# Designing an antibody Fv against a C2 NT-type domain

The target is a C2 NT-type domain-containing protein from commelinids: MFKLHRYRSDRFGEKVEFKLSNLQAVKVPRGWDKLLLSIVSVESGKTIARTGRATVRSGNCQWTETESIWVSQDDASKELEECRFKIVVSPASSRSVVIGEVTLNLADYLSSGETGPLLLPLKKCDSGTTLQVKITRLSKKISLTRF

The starting Fv, numbered sequentially along each chain: VH: EVQLQQSGAELVKPGASVKLSCTASGFTITGYVMHWVKQRPEQGLEWIGRINPESGNTKYDPKFQGKATITADTSSNTAYLQLSSLTSEDTAVYYCARLQGEQYWGQGTTLTVSS VL: DIVLTQSQKFMSTSVGDRVSVTCKASQNVEVFFAWYQQKPGQSPKALIYSALNRHSGVPDRFTGSGSGTDFTLTISNVQSEDLAEYFCQQKFSSITTFGGGTKLEIK

A model of the two together, with the target as the first chain:
């Protein structure tokens, strides 16, 4: 009784997907050939997604990948208020070097459908490097009994 | 269409308390955080605090600790702002707002504290 | 609290002009920054979120710029209906704050 109701799919295991697409950096500083983009949970510090390498052309770098961030509905009240992720742009040759980064709160993008393309100026860089990203909220339920 | 409908103007005496209401239509408040903002003439906007109506969790600007109490009633889809120990400094327009996703503001409630 | 300073309390301009409203944060707020418009007798209306991005239905003559501590709202081709007070807001802290406002007058 005390935990059985919490294992039901309508309260536990329910997830919301935020899809990040059209990933592009513009005004990239000269001297970088290939870049990686990493998505890091602020809460855990854990890297949850990383793109492949993308080539810089005339200060622009575009990744073809679509990345997903899955957010649990178990703590819906907490995640409706605060769900921060960091997007980090690094050289492919050394991930420990940070070209620029930006933090997002996914709670700001709760509108259904697409948001963007967003323009997100990166911090920790002097060149005005800006990340472009489209964020799509997909309200998916993970149900053990519906598929 | 989303709407935030606030209660009507209030005229109250110093030392009293007042409870202002904000009723949502077109969305369910349990999906969002509800904010309260004070505006005095020529002094701009001051954030009071907010509530997560599902959990009941609140957060306040320290300036309003002990002055303001924010509550919500999910069955009536309504958020409330209670102000206690009223003084002339509490004379203002008070707004409720949803600041996540598309933003919506109530029409404002004028509170006048006068002896 | 994070203090937002709008150093210009009043600005005058003419229809067709380009005007910039500035806001400085007391600490780095990254991109957790918004702009609002409040016309006389009305509630605030959101213009810009996440520093650079227009809300739905906001004319493209409104543009946001900046990050970190220094932010600018630029209004190109000013229209008579842009007569309003403009406020900045930071959402970096769990205690959100607003700037003091800038009143834009149209000659």
């Amino acid at each position: 009784m005390f935990k059985l109701h919490r294992y039901r799919s309508d309260r536990f295991g329910e997830k919301v997907e935020f899809k990040l697409s059209n990933l592009q950096a513009v005004k990239v500083p000269r001297g970088w050939d290939k870049l990686l983009l990493s998505i890091v949970s602020v809460e855990s510090g854990k890297t949850i997604a990383r793109t492949g390498r993308a080539t810089v052309r005339s200060g622009n770098c575009q990744w073809t990948e679509t990345e997903s961030i899955w957010v649990s509905q178990d703590d819906a009240s907490k995640e409706l208020e605060e769900c921060r992720f960091k997007i980090v742009v690094s050289p492919a040759s050394s991930r420990s070097v940070v070209i620029g980064e930006v933090t997002l709160n996914l709670a700001d993008y709760l509108s259904s459908g697409e948001t963007g393309p967003l323009l997100l100026p990166l911090k920790k860089c002097d060149s005005g490097t800006t990340l472009q990203v489209k964020i799509t909220r997909l309200s998916k339920k993970i149900s053990l009994t519906r598929f | 269409e989303v709407q935030l409908q606030q209660s009507g103007a209030e005229l109250v005496k110093p030392g009293a308390s007042v409870k202002l209401s904000c009723t949502a239509s077109g969305f369910t408040i349990t999906g969002y955080v509800m904010h309260w903002v004070k505006q005095r003439p020529e002094q701009g906007l001051e954030w009071i605090g907010r509530i997560n109506p599902e959990s009941g969790n609140t957060k306040y600007d320290p300036k309003f600790q002990g002055k303001a109490t924010i509550t919500a009633d999910t069955s009536s889809n309504t958020a409330y702002l209670q102000l206690s120990s009223l003084t002339s400094e509490d004379t203002a327009v008070y707004y409720c707002a949803r600041l996540q996703g598309e933003q919506y503001w109530g029409q404002g409630t004028t509170l006048t504290v006068s002896s | 609290d994070i203090v937002l300073t709008q150093s210009q309390k009043f600005m005058s301009t003419s229809v067709g002009d380009r005007v910039s409203v500035t806001c400085k944060a007391s600490q780095n707020v990254e991109v957790f920054f918004a702009w609002y418009q409040q016309k006389p007798g009305q509630s605030p209306k959101a213009l810009i979120y996440s520093a650079l991005n227009r809300h739905s239905g906001v004319p493209d003559r409104f543009t946001g710029s900046g990050s970190g501590t220094d932010f600018t709202l630029t209004i190109s081709n000013v229209q008579s209906e842009d007569l309003a007070e403009y406020f900045c807001q930071q959402k970096f802290s769990s205690i959100t704050t607003f700037g003091g406002g800038t009143k834009l007058e149209i000659k």

All structures and outcomes here are computed rather than measured, with each effect judged by comparing predicted interfaces.

## The light chain and both CDR3 loops

Problem 1. Light Y49 rests against target T115 and L118, light N53 contacts target L118 and hydrogen-bonds to the L119 backbone, and light K91 forms a salt bridge with target D108. What do light Y49W, N53W and K91R do together?

Solution. The mutant is predicted to bind far more weakly, and the starting design stays. No reliable pose emerges. Two tryptophans may crowd the target strand, but no single mutation can be blamed.

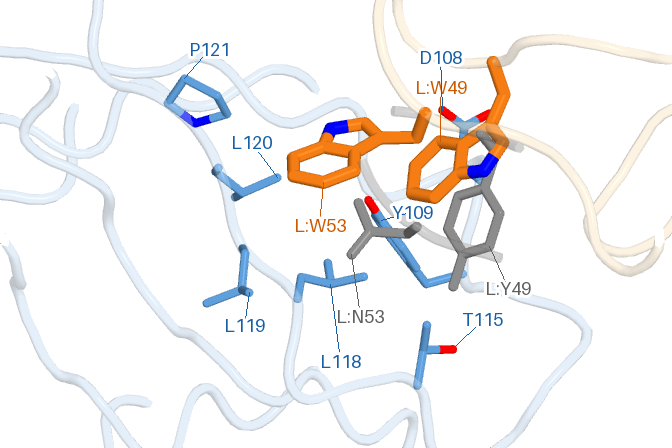
Light Y49W and N53W near target T115, L118 and L119, with old side chains gray, new ones orange and target residues blue. Only one of the repeated predictions is pictured each time, with dashes for its possible hydrogen bonds; the text follows the consensus of the predictions, so the two can differ.

Problem 2. Heavy Q103, in CDR-H3, has no lasting target contact. Does Q103Y matter?

Solution. It is predicted to strengthen binding and is carried forward. The tyrosine also lacks a steady partner, and light Y49 loses target T115, so the contacts do not explain the gain.

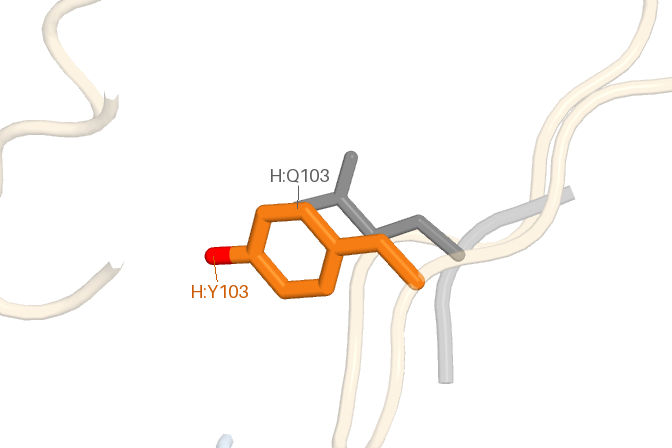
Heavy Q103Y, with no target residue near enough to draw.

Problem 3. Light F92, in CDR-L3, hydrogen-bonds through its backbone to target R84. How does F92E fare?

Solution. Predicted binding is about the same, so phenylalanine stays. Glutamate keeps the backbone bond and adds a salt bridge to target R84, which perhaps only repays the cost of stripping water from the charges.

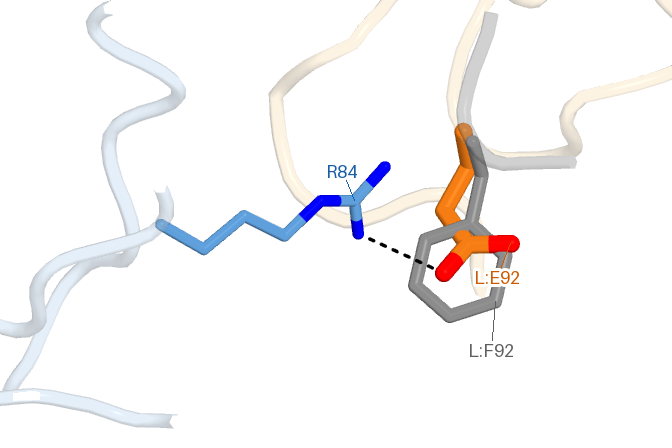
Light F92E beside target R84.

## The heavy chain around target L80 and E81

Problem 4. In the best design so far, heavy N52 in CDR-H2 grazes target S77, K78 and L80, while heavy Q100 in CDR-H3 hydrogen-bonds to the target A107 backbone. What follows from heavy N52Y and Q100I?

Solution. The calculation strongly disfavors the pair, which is dropped, and the binder's placement becomes uncertain. Isoleucine cannot make a side-chain hydrogen bond and tyrosine may be too large; either could be responsible.

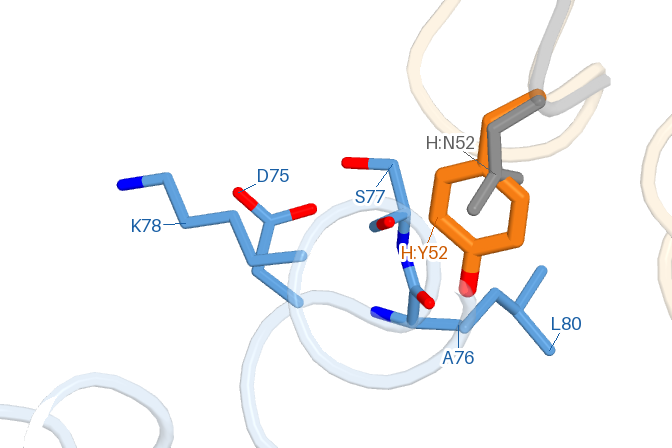
Heavy N52Y, overlaid on the earlier pose near target S77, K78 and L80.

Problem 5. Heavy V33 in CDR-H1 brushes target L80, and heavy E54 in CDR-H2 has no steady partner. Light E30 in CDR-L1 hydrogen-bonds to target T103 and forms a salt bridge with target K123. What about heavy V33I and E54K with light E30D?

Solution. This mutant is predicted to bind more tightly, and all three mutations are kept. Heavy I33 sits against target L80 and E81, heavy K54 meets target S77, and light D30 retains only the salt bridge. Fuller packing may explain the gain, though the credit cannot be divided.

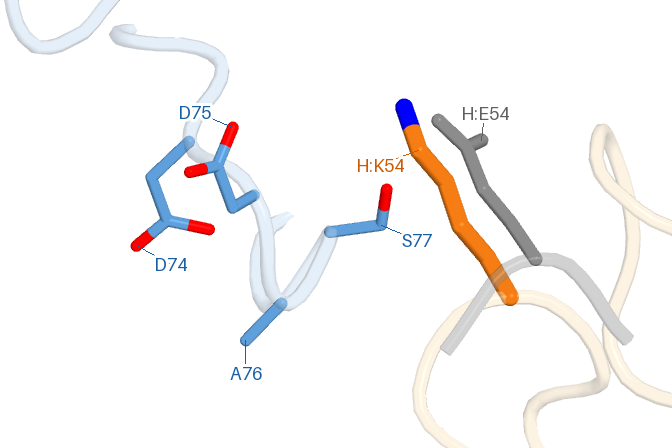
Heavy E54K near target D74, D75, A76 and S77.

Problem 6. Heavy R50 in CDR-H2 forms a salt bridge with target E81, while light T96 in CDR-L3 makes no steady contact. How does heavy R50W with light T96V compare?

Solution. Favored by the calculation, it becomes the best design so far. Heavy W50 lies against target E81, and light V96 still has no partner. Heavy Q100 gains contact with target D108, and light D30 gains hydrogen bonds to target T103. Light F32 loses target L104, and light S50 its bond to target Y109. A subtle reseating of the interface may outweigh the lost salt bridge, but neither mutation is tested alone.

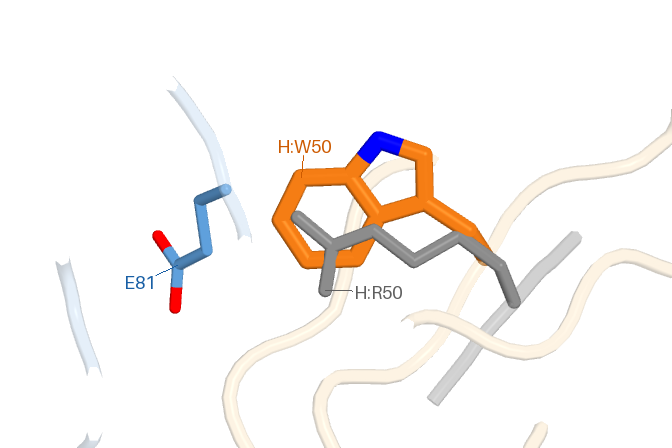
Heavy R50W beside target E81.

## The target strands and neighbouring helices

Problem 7. Light F32 in CDR-L1 covers target R84, T103 and N105. Light L52 in CDR-L2 contacts target L119 and P121, and light K91 pairs with target D108. What do light F32V, L52T and K91A do?

Solution. They are predicted to weaken binding greatly and are discarded. With no dependable pose, the cause is unclear: losing the aromatic ring, the hydrophobic contact or the charge could each contribute.

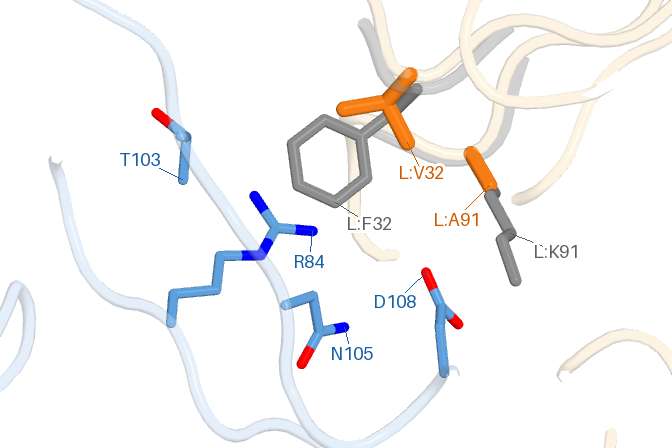
Light F32V and K91A, overlaid on the earlier pose near target R84, T103, N105 and D108.

Problem 8. Light N53, in CDR-L2, contacts target L118 and hydrogen-bonds to the L119 backbone. What happens with N53V alone?

Solution. Predicted binding is far weaker, so asparagine stays. No convincing pose remains. Valine's branched, nonpolar side chain cannot hydrogen-bond to the strand's backbone, suggesting that the amide or its close fit is important.

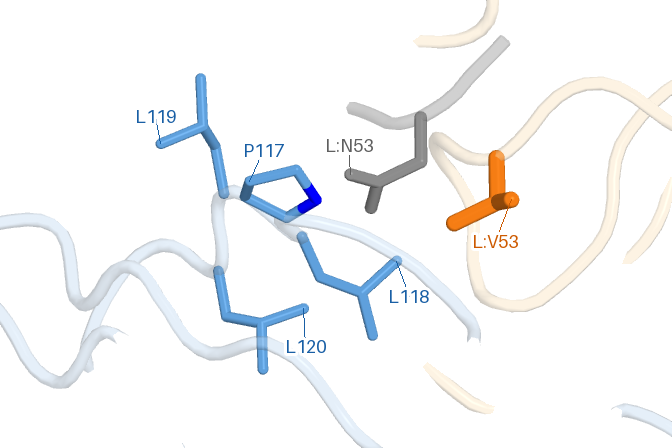
Light N53V beside target P117 to L120.

Problem 9. Heavy I33 rests on target L80 and E81, and heavy N57 in CDR-H2 hydrogen-bonds to target E81. How do heavy I33L and N57S fare?

Solution. The calculation finds little difference, and neither is adopted. Leucine keeps both contacts, while serine only skims target E81. The hydrogen bond may be dispensable, unless the two effects cancel.

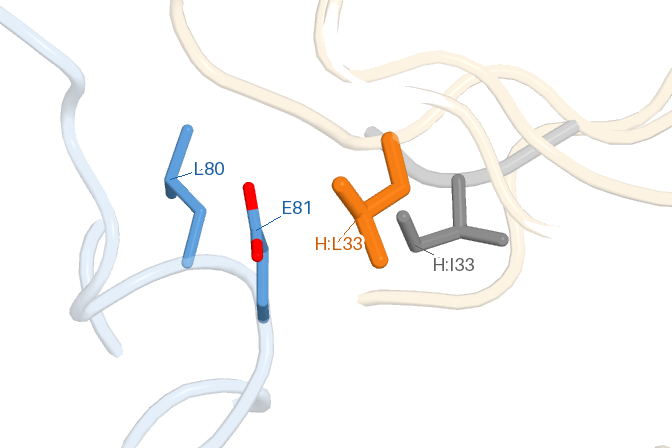
Heavy I33L beside target L80 and E81.

Problem 10. Heavy G31 in CDR-H1 grazes target L80, light F32 covers target R84, T103 and N105, and light N53 holds target L118 and L119. What results from heavy G31Y with light F32E and N53Y?

Solution. The mutant is strongly disfavored by the calculation and set aside. Its pose is unresolved. Given mutant 8, losing light N53 might suffice, although the other mutations may also hurt.

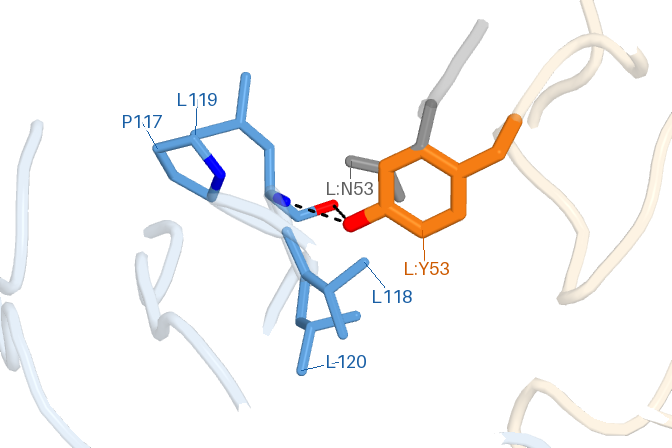
Light N53Y beside target P117 to L120.

## Target D108 and the wider interface

Problem 11. Heavy Q100 hydrogen-bonds to the backbones of target L80 and A107 and leans on target D108. Light S50 in CDR-L2 lightly contacts target Y109, L119 and L120. What do heavy Q100E and light S50M do?

Solution. The pair is predicted to bind more weakly and is not kept. Heavy E100 loses both hydrogen bonds and puts negative charge beside target D108. Light M50 makes only glancing contacts, and light F32 regains target L104. Repulsion and lost bonds are plausible causes, though methionine may contribute.

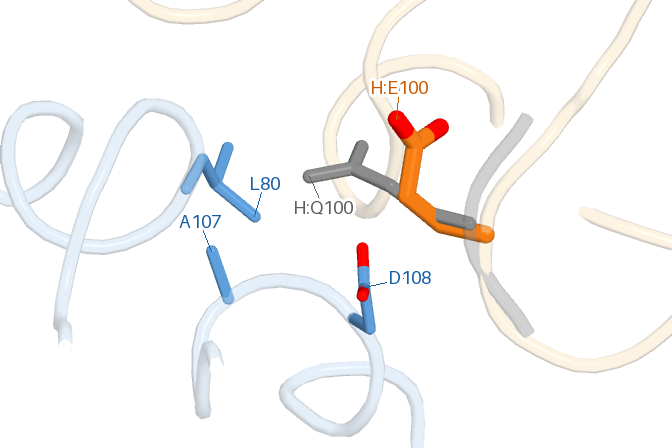
Heavy Q100E near target L80, A107 and D108.

Problem 12. Heavy G101 in CDR-H3 shares a backbone-to-backbone hydrogen bond with target D108, and the light F92 backbone bonds to target R84. What comes of heavy G101D with light F92W?

Solution. Predicted binding hardly changes, and the best design so far stands. Both bonds survive. Heavy D101 adds hydrogen bonds to the target L110 and S111 backbones, and light W92 lies against target R84 and T103. Other heavy contacts shift toward target L80 and L110 and away from target A76, S77 and S111, so gains may offset losses.

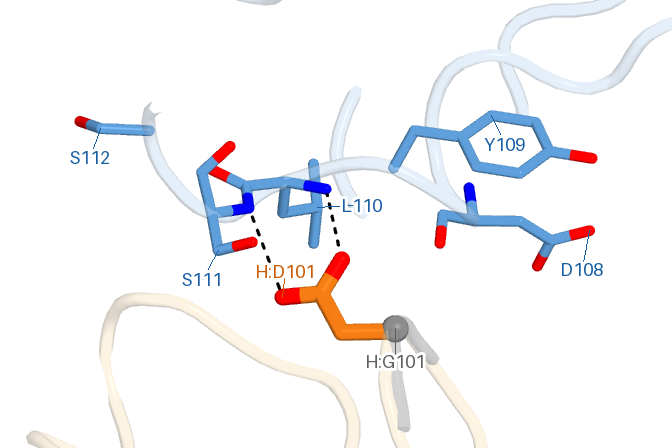
Heavy G101D near target D108 to S112.

Problem 13. Heavy G31 skims target L80, light F32 lies over target R84, T103 and N105, and light N53 engages target L118 and L119. How does heavy G31D with light F32L and N53S compare?

Solution. It is predicted to bind much more weakly and is dropped. Light L32 only brushes the ring's former partners, light S53 loses the backbone bond, and heavy D31 just reaches target Q73. Light S50 regains its bond to target Y109, but CDR-H2 loses packing against target A76, S77 and E81. Serine may be too short to replace asparagine, though its effect is not isolated.

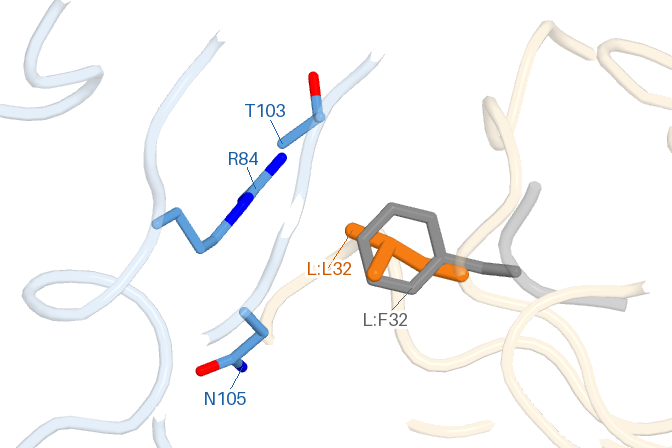
Light F32L near target R84, T103 and N105.

Problem 14. Heavy S55 in CDR-H2 touches target A76, and light K91 in CDR-L3 pairs with target D108. What do heavy S55V and light K91V do?

Solution. Together they are predicted to weaken binding sharply, and neither is kept. No trustworthy pose is found. The missing salt bridge is a likely cause, but light K91 is never mutated alone.

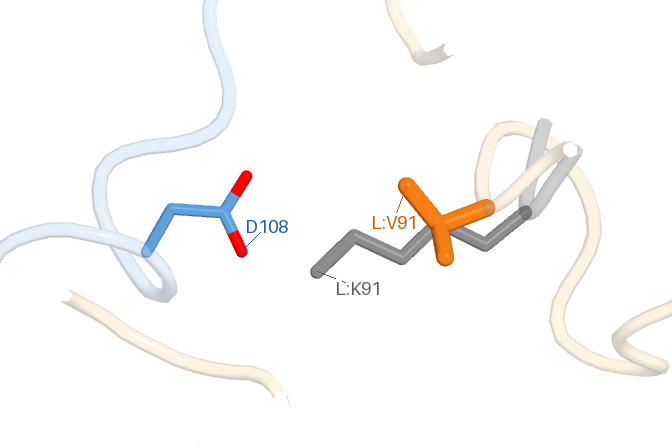
Light K91V, overlaid on the earlier pose beside target D108.

## The whole interface

Mutant 6 is the best overall and is predicted to bind far more tightly than the start, in a confidently modelled pose. It carries heavy V33I, R50W, E54K and Q103Y, plus light E30D and T96V.

Its sequence: VH: EVQLQQSGAELVKPGASVKLSCTASGFTITGYIMHWVKQRPEQGLEWIGWINPKSGNTKYDPKFQGKATITADTSSNTAYLQLSSLTSEDTAVYYCARLQGEYYWGQGTTLTVSS VL: DIVLTQSQKFMSTSVGDRVSVTCKASQNVDVFFAWYQQKPGQSPKALIYSALNRHSGVPDRFTGSGSGTDFTLTISNVQSEDLAEYFCQQKFSSIVTFGGGTKLEIK

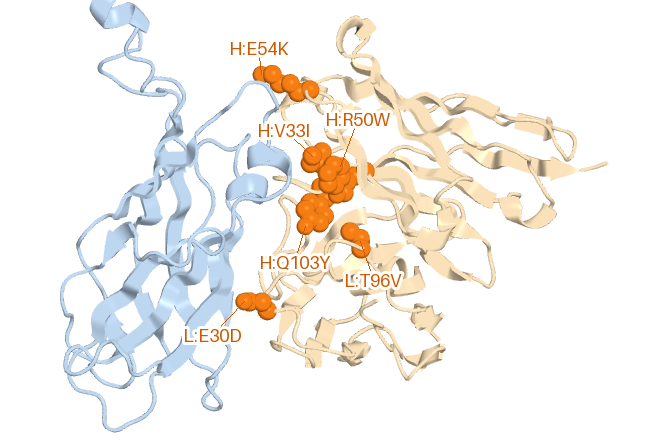
The final complex, with the target pale blue, the binder pale orange and side chains changed from the start as orange spheres.

Along the target strands, the predictions favor asparagine at light 53, bonded to the target L119 backbone. With less certainty, since the mutations come in groups, they favor an aromatic ring at light 32, lysine at light 91 opposite target D108, and neutral glutamine at heavy 100.

Around target L80 and E81, the favored combination has isoleucine or leucine at heavy 33, tryptophan at heavy 50 and asparagine at heavy 52. Light 92, which bonds through its backbone, tolerates varied side chains.

The predictions argue against replacing light N53, shrinking light F32, giving up light K91 or placing an acid at heavy 100. Extra contacts alone do not guarantee tighter predicted binding.